The target is a Wadjet anti-phage system protein JetD domain-containing protein from Micrococcaceae.

Target sequence: MSCGSEGRLIGKGGKTPASFPWIRDAPVLVYWGDMDCDGYEILDGYRADFGRDIESILMGPEAYEAYEVFGTELDQTGRVLQPGKPRPVETLRAEERMVYLRLLDPQHTGHRRVEQERIPLARALEKVELVRRRLDRCEIFGP

Starting binder: MEEEELLKALRKALKFKKKKRKSYRPGGIFIFLDDDEIEVYAFADKRSNKKFSNLDSEFKIRLQ

Folding the sequences together gives this model.
């Protein structure tokens, strides 16, 4: 068995992921972002920009319930996170939208930001493998 | 095994995001699944713009 590794510097400033053909045209895209209002709006933006399906990991209600206790109340400037203004987020799946709406609810009592760094990487690895296995099953499901 | 290389790639991506949180609103981590290839990318954007304009790549893992 051989295993290769190759870094690709995509660059900084002015470009979105959809502007790179090997990203845009990848057979499957998996996204993992912060569980905060911005994170879901960003995912929605990527789906809109790509015009295609993108799998998310660790951004559903199960992950929020499991990791909310490790979330934060303050933004990067030390101010209390606010619910923010709702955005249309039309590309979110039902499970992603459930968390987004909870974070926007003024009466929500849980933390409004769970940063990816607060989640064990082993969990992210597990979710990626689950997505991969699910896709393998779908690939054998013909017309 | 690819698990260790993927774990290393994810760790590097999160380190990039943590560093960028001071000046940018980091986007997230994309993982690209291909028949024989897994690629991990981390993105960052300036805080005044929710549309992502910064992109940096840390690692590409090829499975065989």
């Amino acid at each position: 068995m051989s295993c290769g590794s190759e870094g690709r510097l995509i660059g900084k400033g002015g470009k979105t992921p959809a502007s790179f053909p090997w990203i845009r045209d990848a057979p499957v895209l998996v996204y993992w972002g912060d569980m905060d209002c911005d994170g879901y709006e960003i995912l929605d933006g990527y789906r809109a920009d790509f015009g295609r399906d993108i799998e998310s990991i660790l951004m559903g209600p199960e992950a929020y319930e499991a990791y909310e206790v490790f979330g934060t109340e303050l933004d990067q400037t030390g101010r209390v996170l606010q619910p923010g203004k709702p955005r249309p987020v039309e590309t979110l799946r039902a499970e992603e939208r459930m968390v987004y709406l909870r974070l926007l609810d003024p009466q929500h009592t849980g933390h409004r930001r769970v940063e990816q760094e607060r989640i064990p990487l082993a969990r992210a690895l597990e979710k990626v493998e689950l997505v991969r296995r699910r896709l393998d099953r779908c690939e054998i499901f013909g017309p | 095994m690819e698990e260790e290389e993927l774990l290393k790639a994810l760790r590097k991506a999160l380190k990039f995001k943590k560093k960028k949180r001071k000046s940018y609103r980091p986007g997230g981590i994309f993982i690209f699944l291909d028949d024989d290839e897994i690629e991990v990318y981390a993105f960052a954007d300036k805080r005044s713009n929710k549309k992502f304009s910064n992109l940096d790549s840390e690692f590409k893992i090829r499975l065989q």

Every structure and binding effect described here is predicted by computer, not measured.

## Round 1: positions 30, 31 and 50

The binder changes phenylalanine 30 to valine, isoleucine 31 to lysine and lysine 50 to asparagine. In its first strand, Phe30 nestles among target Pro17, Tyr31, Tyr46, Phe50 and Ile54, while Ile31 pairs with target Val30 and touches Val128. Loop residue Lys50 forms a salt bridge with target Asp38. Does this variant hold the target more tightly?

Prediction: Seemingly not; its grip loosens greatly. No reliable bound arrangement emerges. A charge among the target's valines is plausibly costly, though any of the mutations could contribute. The starting binder remains the reference, the best design so far.

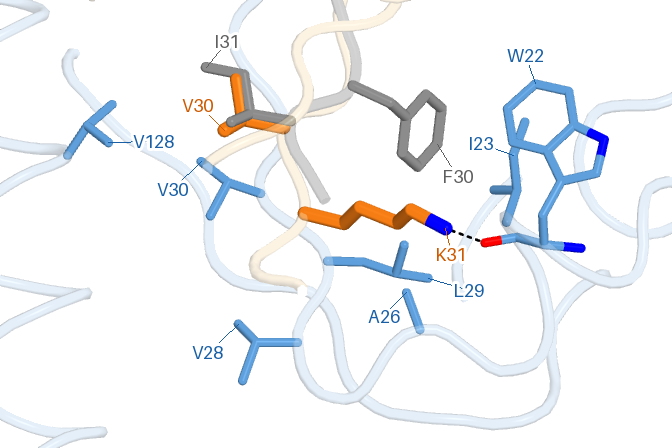
Phenylalanine 30 to valine and isoleucine 31 to lysine near target Val28, Leu29, Val30 and Val128, with old side chains gray, new ones orange and target residues blue. Throughout, dashed lines are the polar contacts of just the one model drawn; the text goes by what most predictions agree on, which may be fewer bonds.

## Round 2: position 52

Binder Phe52, in a loop, rests on target Tyr46. How would phenylalanine 52 to proline change engagement with the target?

Prediction: Engagement is essentially unchanged. Proline touches target Tyr46 and Ile42, so a smaller nonpolar ring apparently suffices. The reference stays.

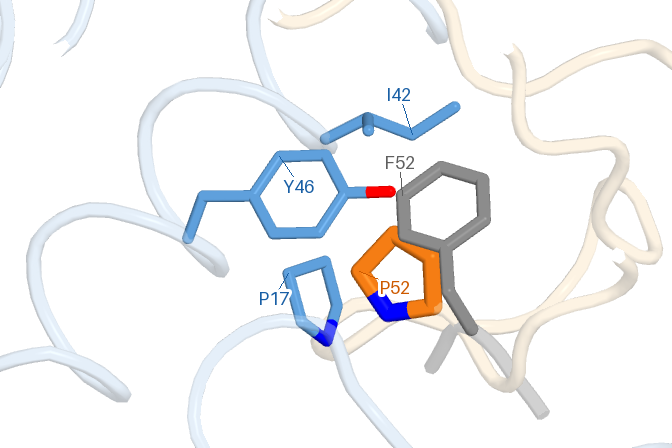
Phenylalanine 52 to proline beside target Ile42 and Tyr46.

## Round 3: positions 10, 47 and 54

The binder's helical Leu10 grazes target Leu121, Ala124 and Leu125. Among its loop residues, Arg47 meets target Gln76, and Asn54 brushes Gly14 and Lys15. How do leucine 10 to histidine, arginine 47 to tyrosine and asparagine 54 to glutamine alter recognition?

Prediction: Recognition worsens sharply, and the variant is dropped. Its position on the target is uncertain. Polar histidine may suit the greasy target helix poorly, but its effect is not isolated.

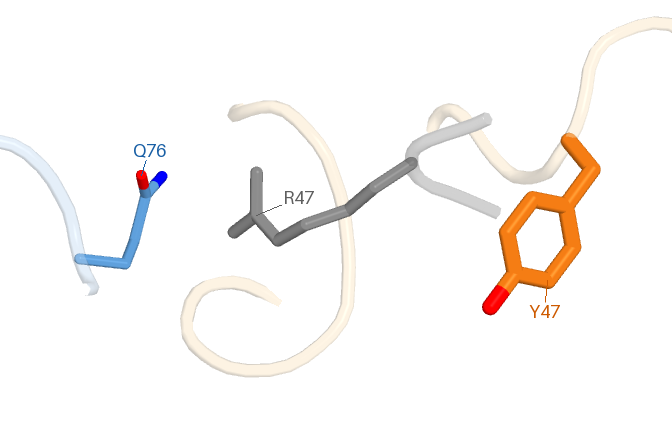
Arginine 47 to tyrosine near target Gln76, with the variant laid onto the earlier design's pose.

## Round 4: position 30

Binder Phe30 occupies the target's hydrophobic patch around Tyr31, Tyr46 and Phe50. What consequence does phenylalanine 30 to leucine have for binding?

Prediction: Binding becomes stronger, making this the new reference. Leucine lies against target Leu29 and Tyr31, and binder Gly27 gains a backbone hydrogen bond to target Tyr46, although binder Ile31 loses target Val128. Leucine may let the strand settle better while staying hydrophobic.

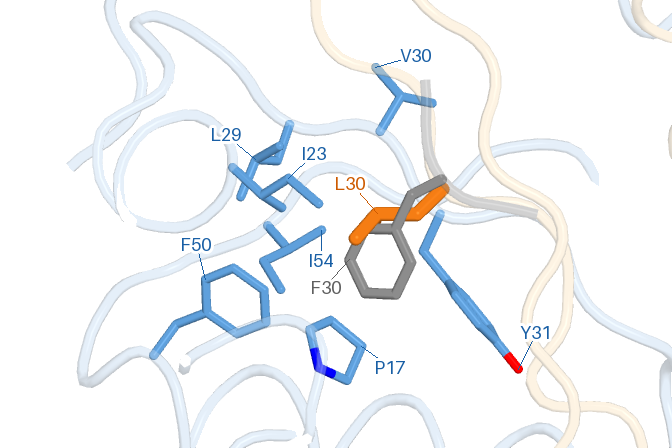
Phenylalanine 30 to leucine among target Pro17, Leu29, Tyr31, Phe50 and Ile54.

## Round 5: positions 21, 57 and 58

The binder changes arginine 21 to glutamine, serine 57 to alanine and glutamate 58 to alanine. Helical Arg21 bridges to target Asp34, Glu115 and Glu117, but sits near positively charged Arg113. In the binder's third strand, Ser57 now has no lasting contact, and Glu58 leans on target Leu9. Does the variant hold on more tightly?

Prediction: Seemingly yes, and all three mutations carry forward. Gln21 only skims target Glu115, Ala57 makes no stable contact, and Ala58 skims target Gly7. Removing charges near target Arg113 or Leu9 might offset the lost salt bridges, but credit cannot be assigned.

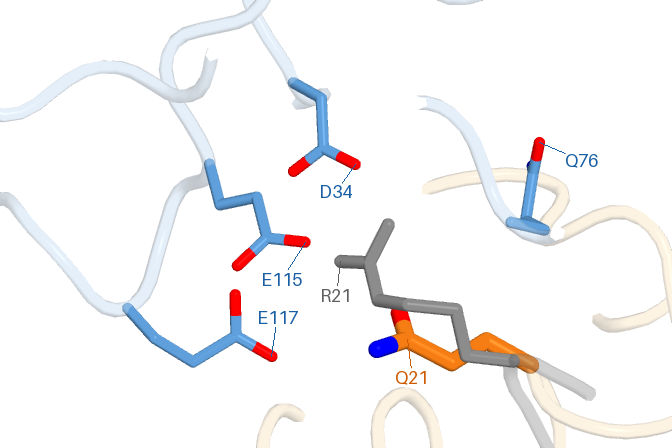
Arginine 21 to glutamine near target Asp34, Glu115 and Glu117.

## Round 6: positions 21, 28 and 63

Binder Gln21 lightly touches target Glu115. The binder's strand residues Gly28 and Leu63 graze target Tyr31 and Trp32, and target Arg132, respectively. How would glutamine 21 to lysine, glycine 28 to threonine and leucine 63 to alanine change engagement?

Prediction: Engagement weakens, so the reference stays. Lys21 forms a salt bridge with target Glu115, but Ala63 loses contact, and the binder's first strand gives up its hold on target Tyr46 and some packing against Pro27 and Val30. Threonine may disturb that strand, though it is not tested alone.

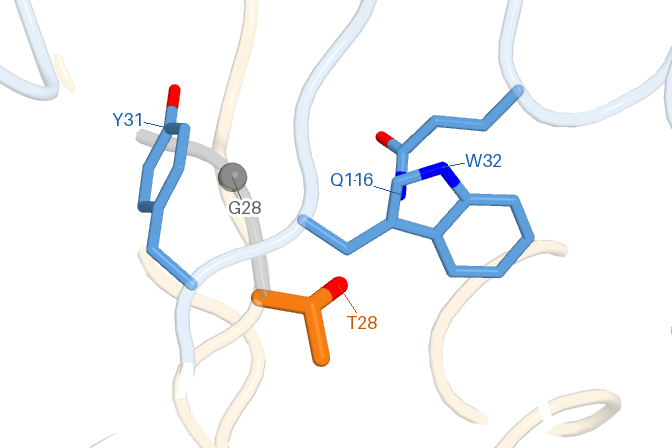
Glycine 28 to threonine beside target Tyr31, Trp32 and Gln116.

## Round 7: position 53

Binder Ser53, in a loop, brushes target Gly14, Lys15 and Thr16. How does serine 53 to proline alter recognition?

Prediction: Recognition worsens, and serine stays. Proline settles against target Ile42 and Tyr46, while binder Gly27 trades its hydrogen bond from target Tyr46 to Tyr31 and binder Leu30 shifts its contacts. The rigid ring probably reshapes the loop at its neighbours' expense.

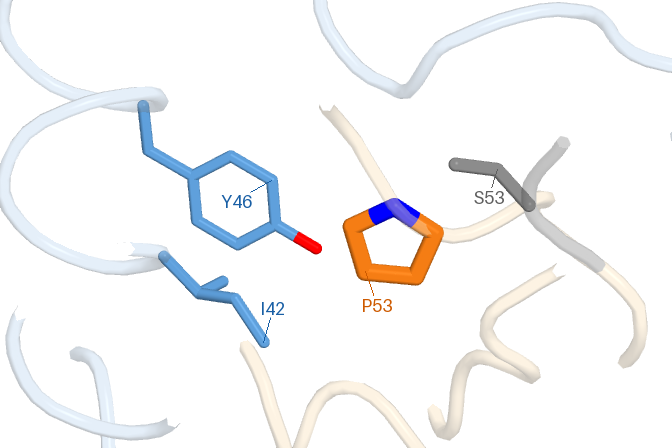
Serine 53 to proline near target Ile42 and Tyr46, with the old binder laid onto the new pose.

## Round 8: positions 10, 56 and 62

Binder Leu10 skims the target helix around Leu125. In the binder's third strand, Asp56 grazes target Leu9, and Arg62 target Met1 and Cys3. What do leucine 10 to aspartate, aspartate 56 to glycine and arginine 62 to proline do to binding?

Prediction: Binding becomes much weaker, and the reference stays. No convincing complex forms in the model. Aspartate facing leucines is a plausible liability, as are glycine and proline within a strand.

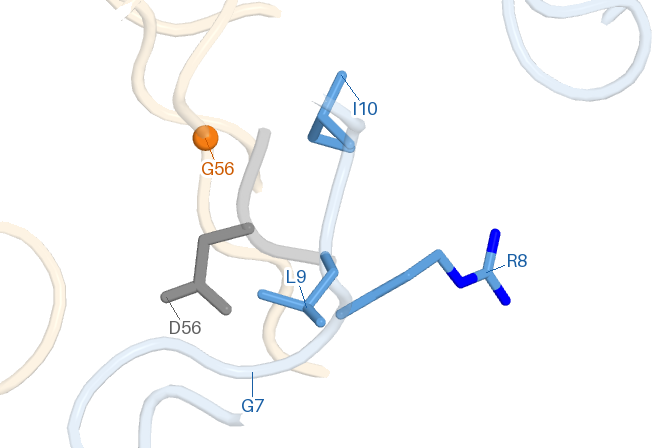
Aspartate 56 to glycine near target Gly7, Arg8, Leu9 and Ile10.

## Round 9: position 33

In the first strand, binder Leu33 pairs with target Val28 and also contacts Val30, Val131 and Arg132. Does leucine 33 to isoleucine tighten the hold?

Prediction: Seemingly not; the grip stays similar. Isoleucine loses target Val30 and Val131 but keeps Arg132 and the backbone pairing with Val28, which may matter more. Leucine is retained.

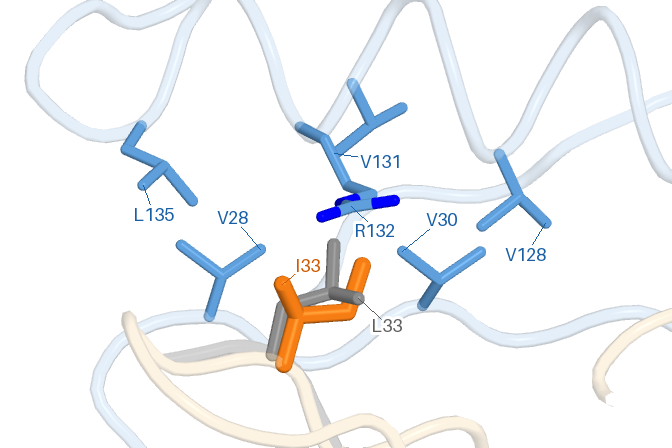
Leucine 33 to isoleucine among target Val28, Val30, Val131 and Arg132.

## Round 10: position 16

Binder Phe16, on the helix, lies against target Leu9. How would phenylalanine 16 to glutamine change engagement?

Prediction: Engagement weakens, so the mutation is discarded. Glutamine finds no lasting partner, and binder Leu55 loses target Ile10. The ring likely supports nonpolar packing that an amide cannot.

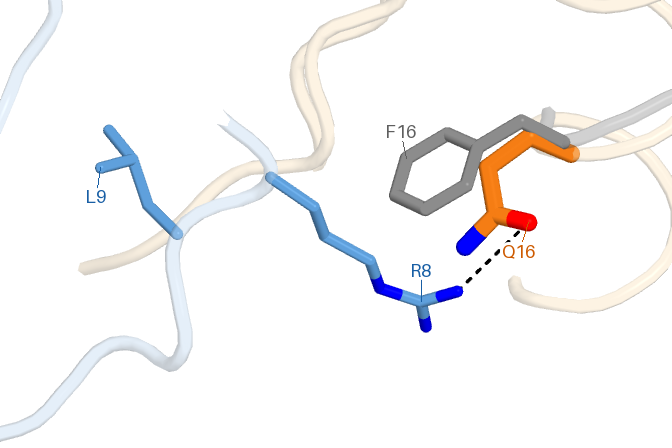
Phenylalanine 16 to glutamine near target Arg8 and Leu9.

## Round 11: position 33

Binder Leu33 sits among target Val28, Val30, Val131 and Arg132. How does leucine 33 to methionine alter recognition?

Prediction: Recognition is about the same, and the reference stays. Methionine preserves these contacts and the backbone pairing, and also reaches target Val128. The site seems to accept several hydrophobic shapes.

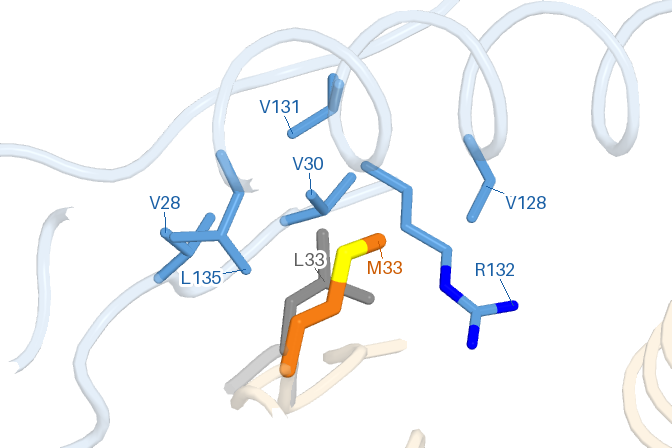
Leucine 33 to methionine among target Val28, Val30, Val128, Val131 and Arg132.

## Round 12: positions 45, 55 and 57

The binder's strand residues Asp45 and Ala57 lack stable target contacts, while its loop residue Leu55 meets target Ile10 and Phe20. What follows for binding from aspartate 45 to asparagine, leucine 55 to valine and alanine 57 to lysine?

Prediction: Binding becomes stronger, and this variant becomes the reference. Asn45 just reaches target Tyr46, Val55 brushes target Leu9, and Lys57 has no consistent partner. These sparse contacts do not explain the gain.

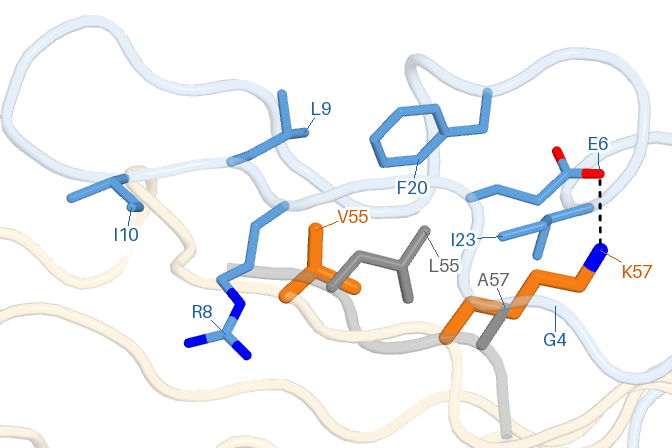
Leucine 55 to valine and alanine 57 to lysine near target Leu9, Ile10 and Phe20.

## Round 13: position 27

Binder Gly27, in the first strand, hydrogen-bonds through its backbone to target Tyr46. Does the glycine 27 to valine variant hold on more tightly?

Prediction: Seemingly not; its grip loosens, and glycine stays. The hydrogen bond disappears with nothing in its place. Branched valine probably hinders the close approach that glycine allows.

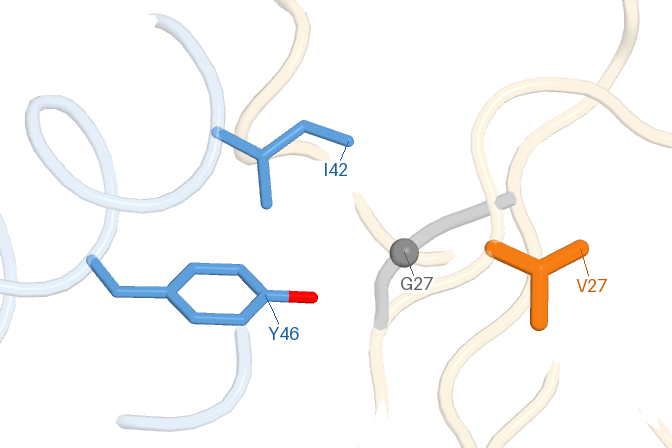
Glycine 27 to valine near target Ile42 and Tyr46.

## Round 14: position 45

Binder Asn45, in the second strand, grazes target Tyr46. How would asparagine 45 to aspartate change engagement?

Prediction: Engagement weakens, so asparagine remains. Aspartate loses that light contact. A neutral amide may suit this spot better than a negative charge, suggesting that Asn45 contributed in round 12.

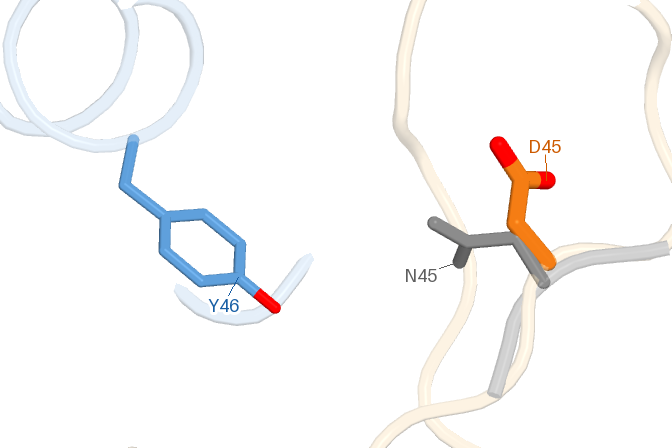
Asparagine 45 to aspartate near target Tyr46.

## Round 15: position 21

Binder Gln21, on the helix, only skims target Gln76, Arg113 and Glu115. How does glutamine 21 to lysine alter recognition?

Prediction: Recognition improves, giving a new reference. Lysine forms salt bridges with target Glu115 and Glu117, apparently without the original arginine's close approach to Arg113. The loss in round 6 therefore probably came from the accompanying mutations or the different background.

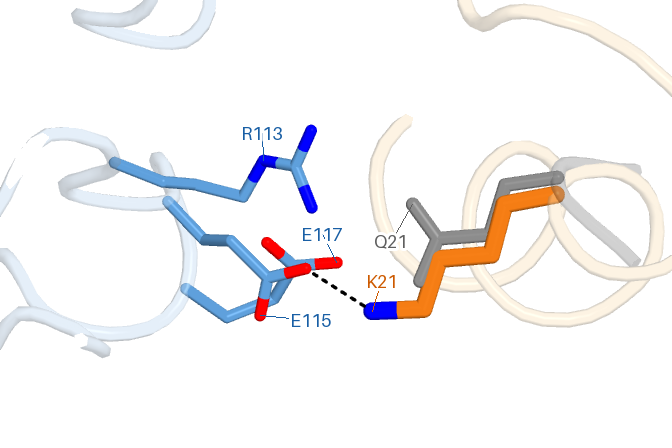
Glutamine 21 to lysine near target Arg113, Glu115 and Glu117.

## Round 16: position 58

Binder Ala58, in the third strand, now rests against target Leu9. What consequence does alanine 58 to isoleucine have for binding?

Prediction: Hardly any; binding is about the same. Isoleucine reaches target Ile10 and Phe20, but extra bulk apparently earns little here. Alanine stays.

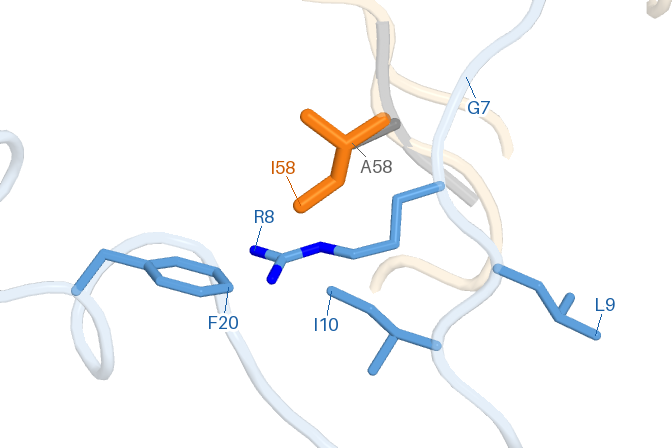
Alanine 58 to isoleucine near target Leu9, Ile10 and Phe20.

## Round 17: positions 3, 33 and 56

The binder changes glutamate 3 to phenylalanine, leucine 33 to isoleucine and aspartate 56 to alanine. Helical Glu3 grazes target Leu125, Leu33 contacts target Val28, Val30, Val128 and Arg132, and Asp56 hydrogen-bonds to the backbone of target Gly14. Does this variant hold on more tightly?

Prediction: Seemingly not; its grip loosens greatly, and the reference stays. Phe3 meets target Leu125 and Glu129, Ile33 loses target Val30 and Val128, and Ala56 pairs with target Ile10 instead of Gly14. Since Ile33 was tolerated earlier, suspicion falls on the other mutations or the combination.

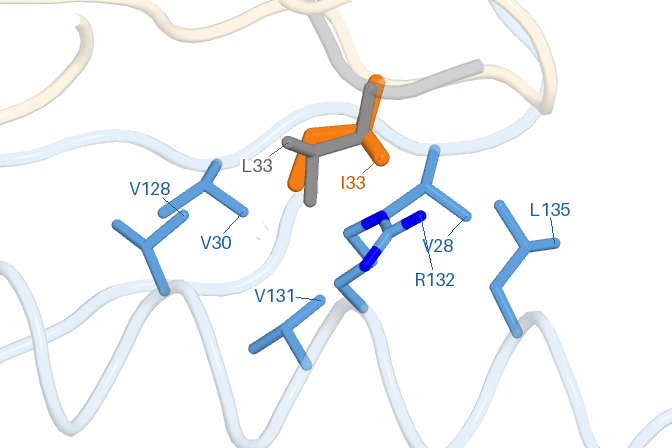
Leucine 33 to isoleucine near target Val28, Val30, Val128 and Arg132.

## What the target wants

The best design is the round 15 variant, predicted to bind far better than the start. It carries the new residues Lys21, Leu30, Asn45, Val55, Lys57 and Ala58.

Final binder: MEEEELLKALRKALKFKKKKKKSYRPGGILIFLDDDEIEVYAFANKRSNKKFSNVDKAFKIRLQ

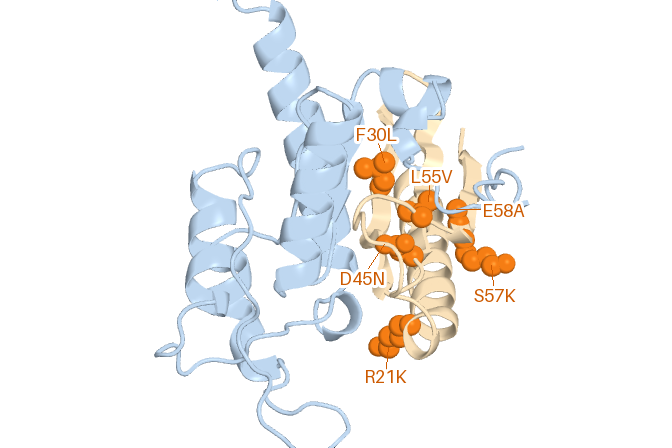
The final complex, with the target pale blue, the binder pale orange and side chains that differ from the start as orange spheres.

The predictions favor a hydrophobic binder strand whose Ile29, Ile31 and Leu33 pair with the backbone of target Trp32, Val30 and Val28. Position 30 prefers leucine to phenylalanine, position 27 prefers glycine to valine, and position 33 accepts leucine, isoleucine or methionine.

On the binder's helix, the modelled interface uses leucines 6, 7, 10 and 14 to cover the target surface around Leu121 and Leu125. Binder Lys17, Lys21 and Arg25 supply positive charge for target Asp34, Glu115, Glu117 and Asp38. Further along, binder Ser53 hydrogen-bonds to target Asp49, and binder residues 54 to 56 hold the target loop from Gly14 to Pro17.

In the binder, the predictions argue against glutamine replacing Phe16, aspartate at 45 and proline at 53. Polar or charged residues at 10 and 31, and the loss of Asp56, also look risky, though they appear only alongside other mutations.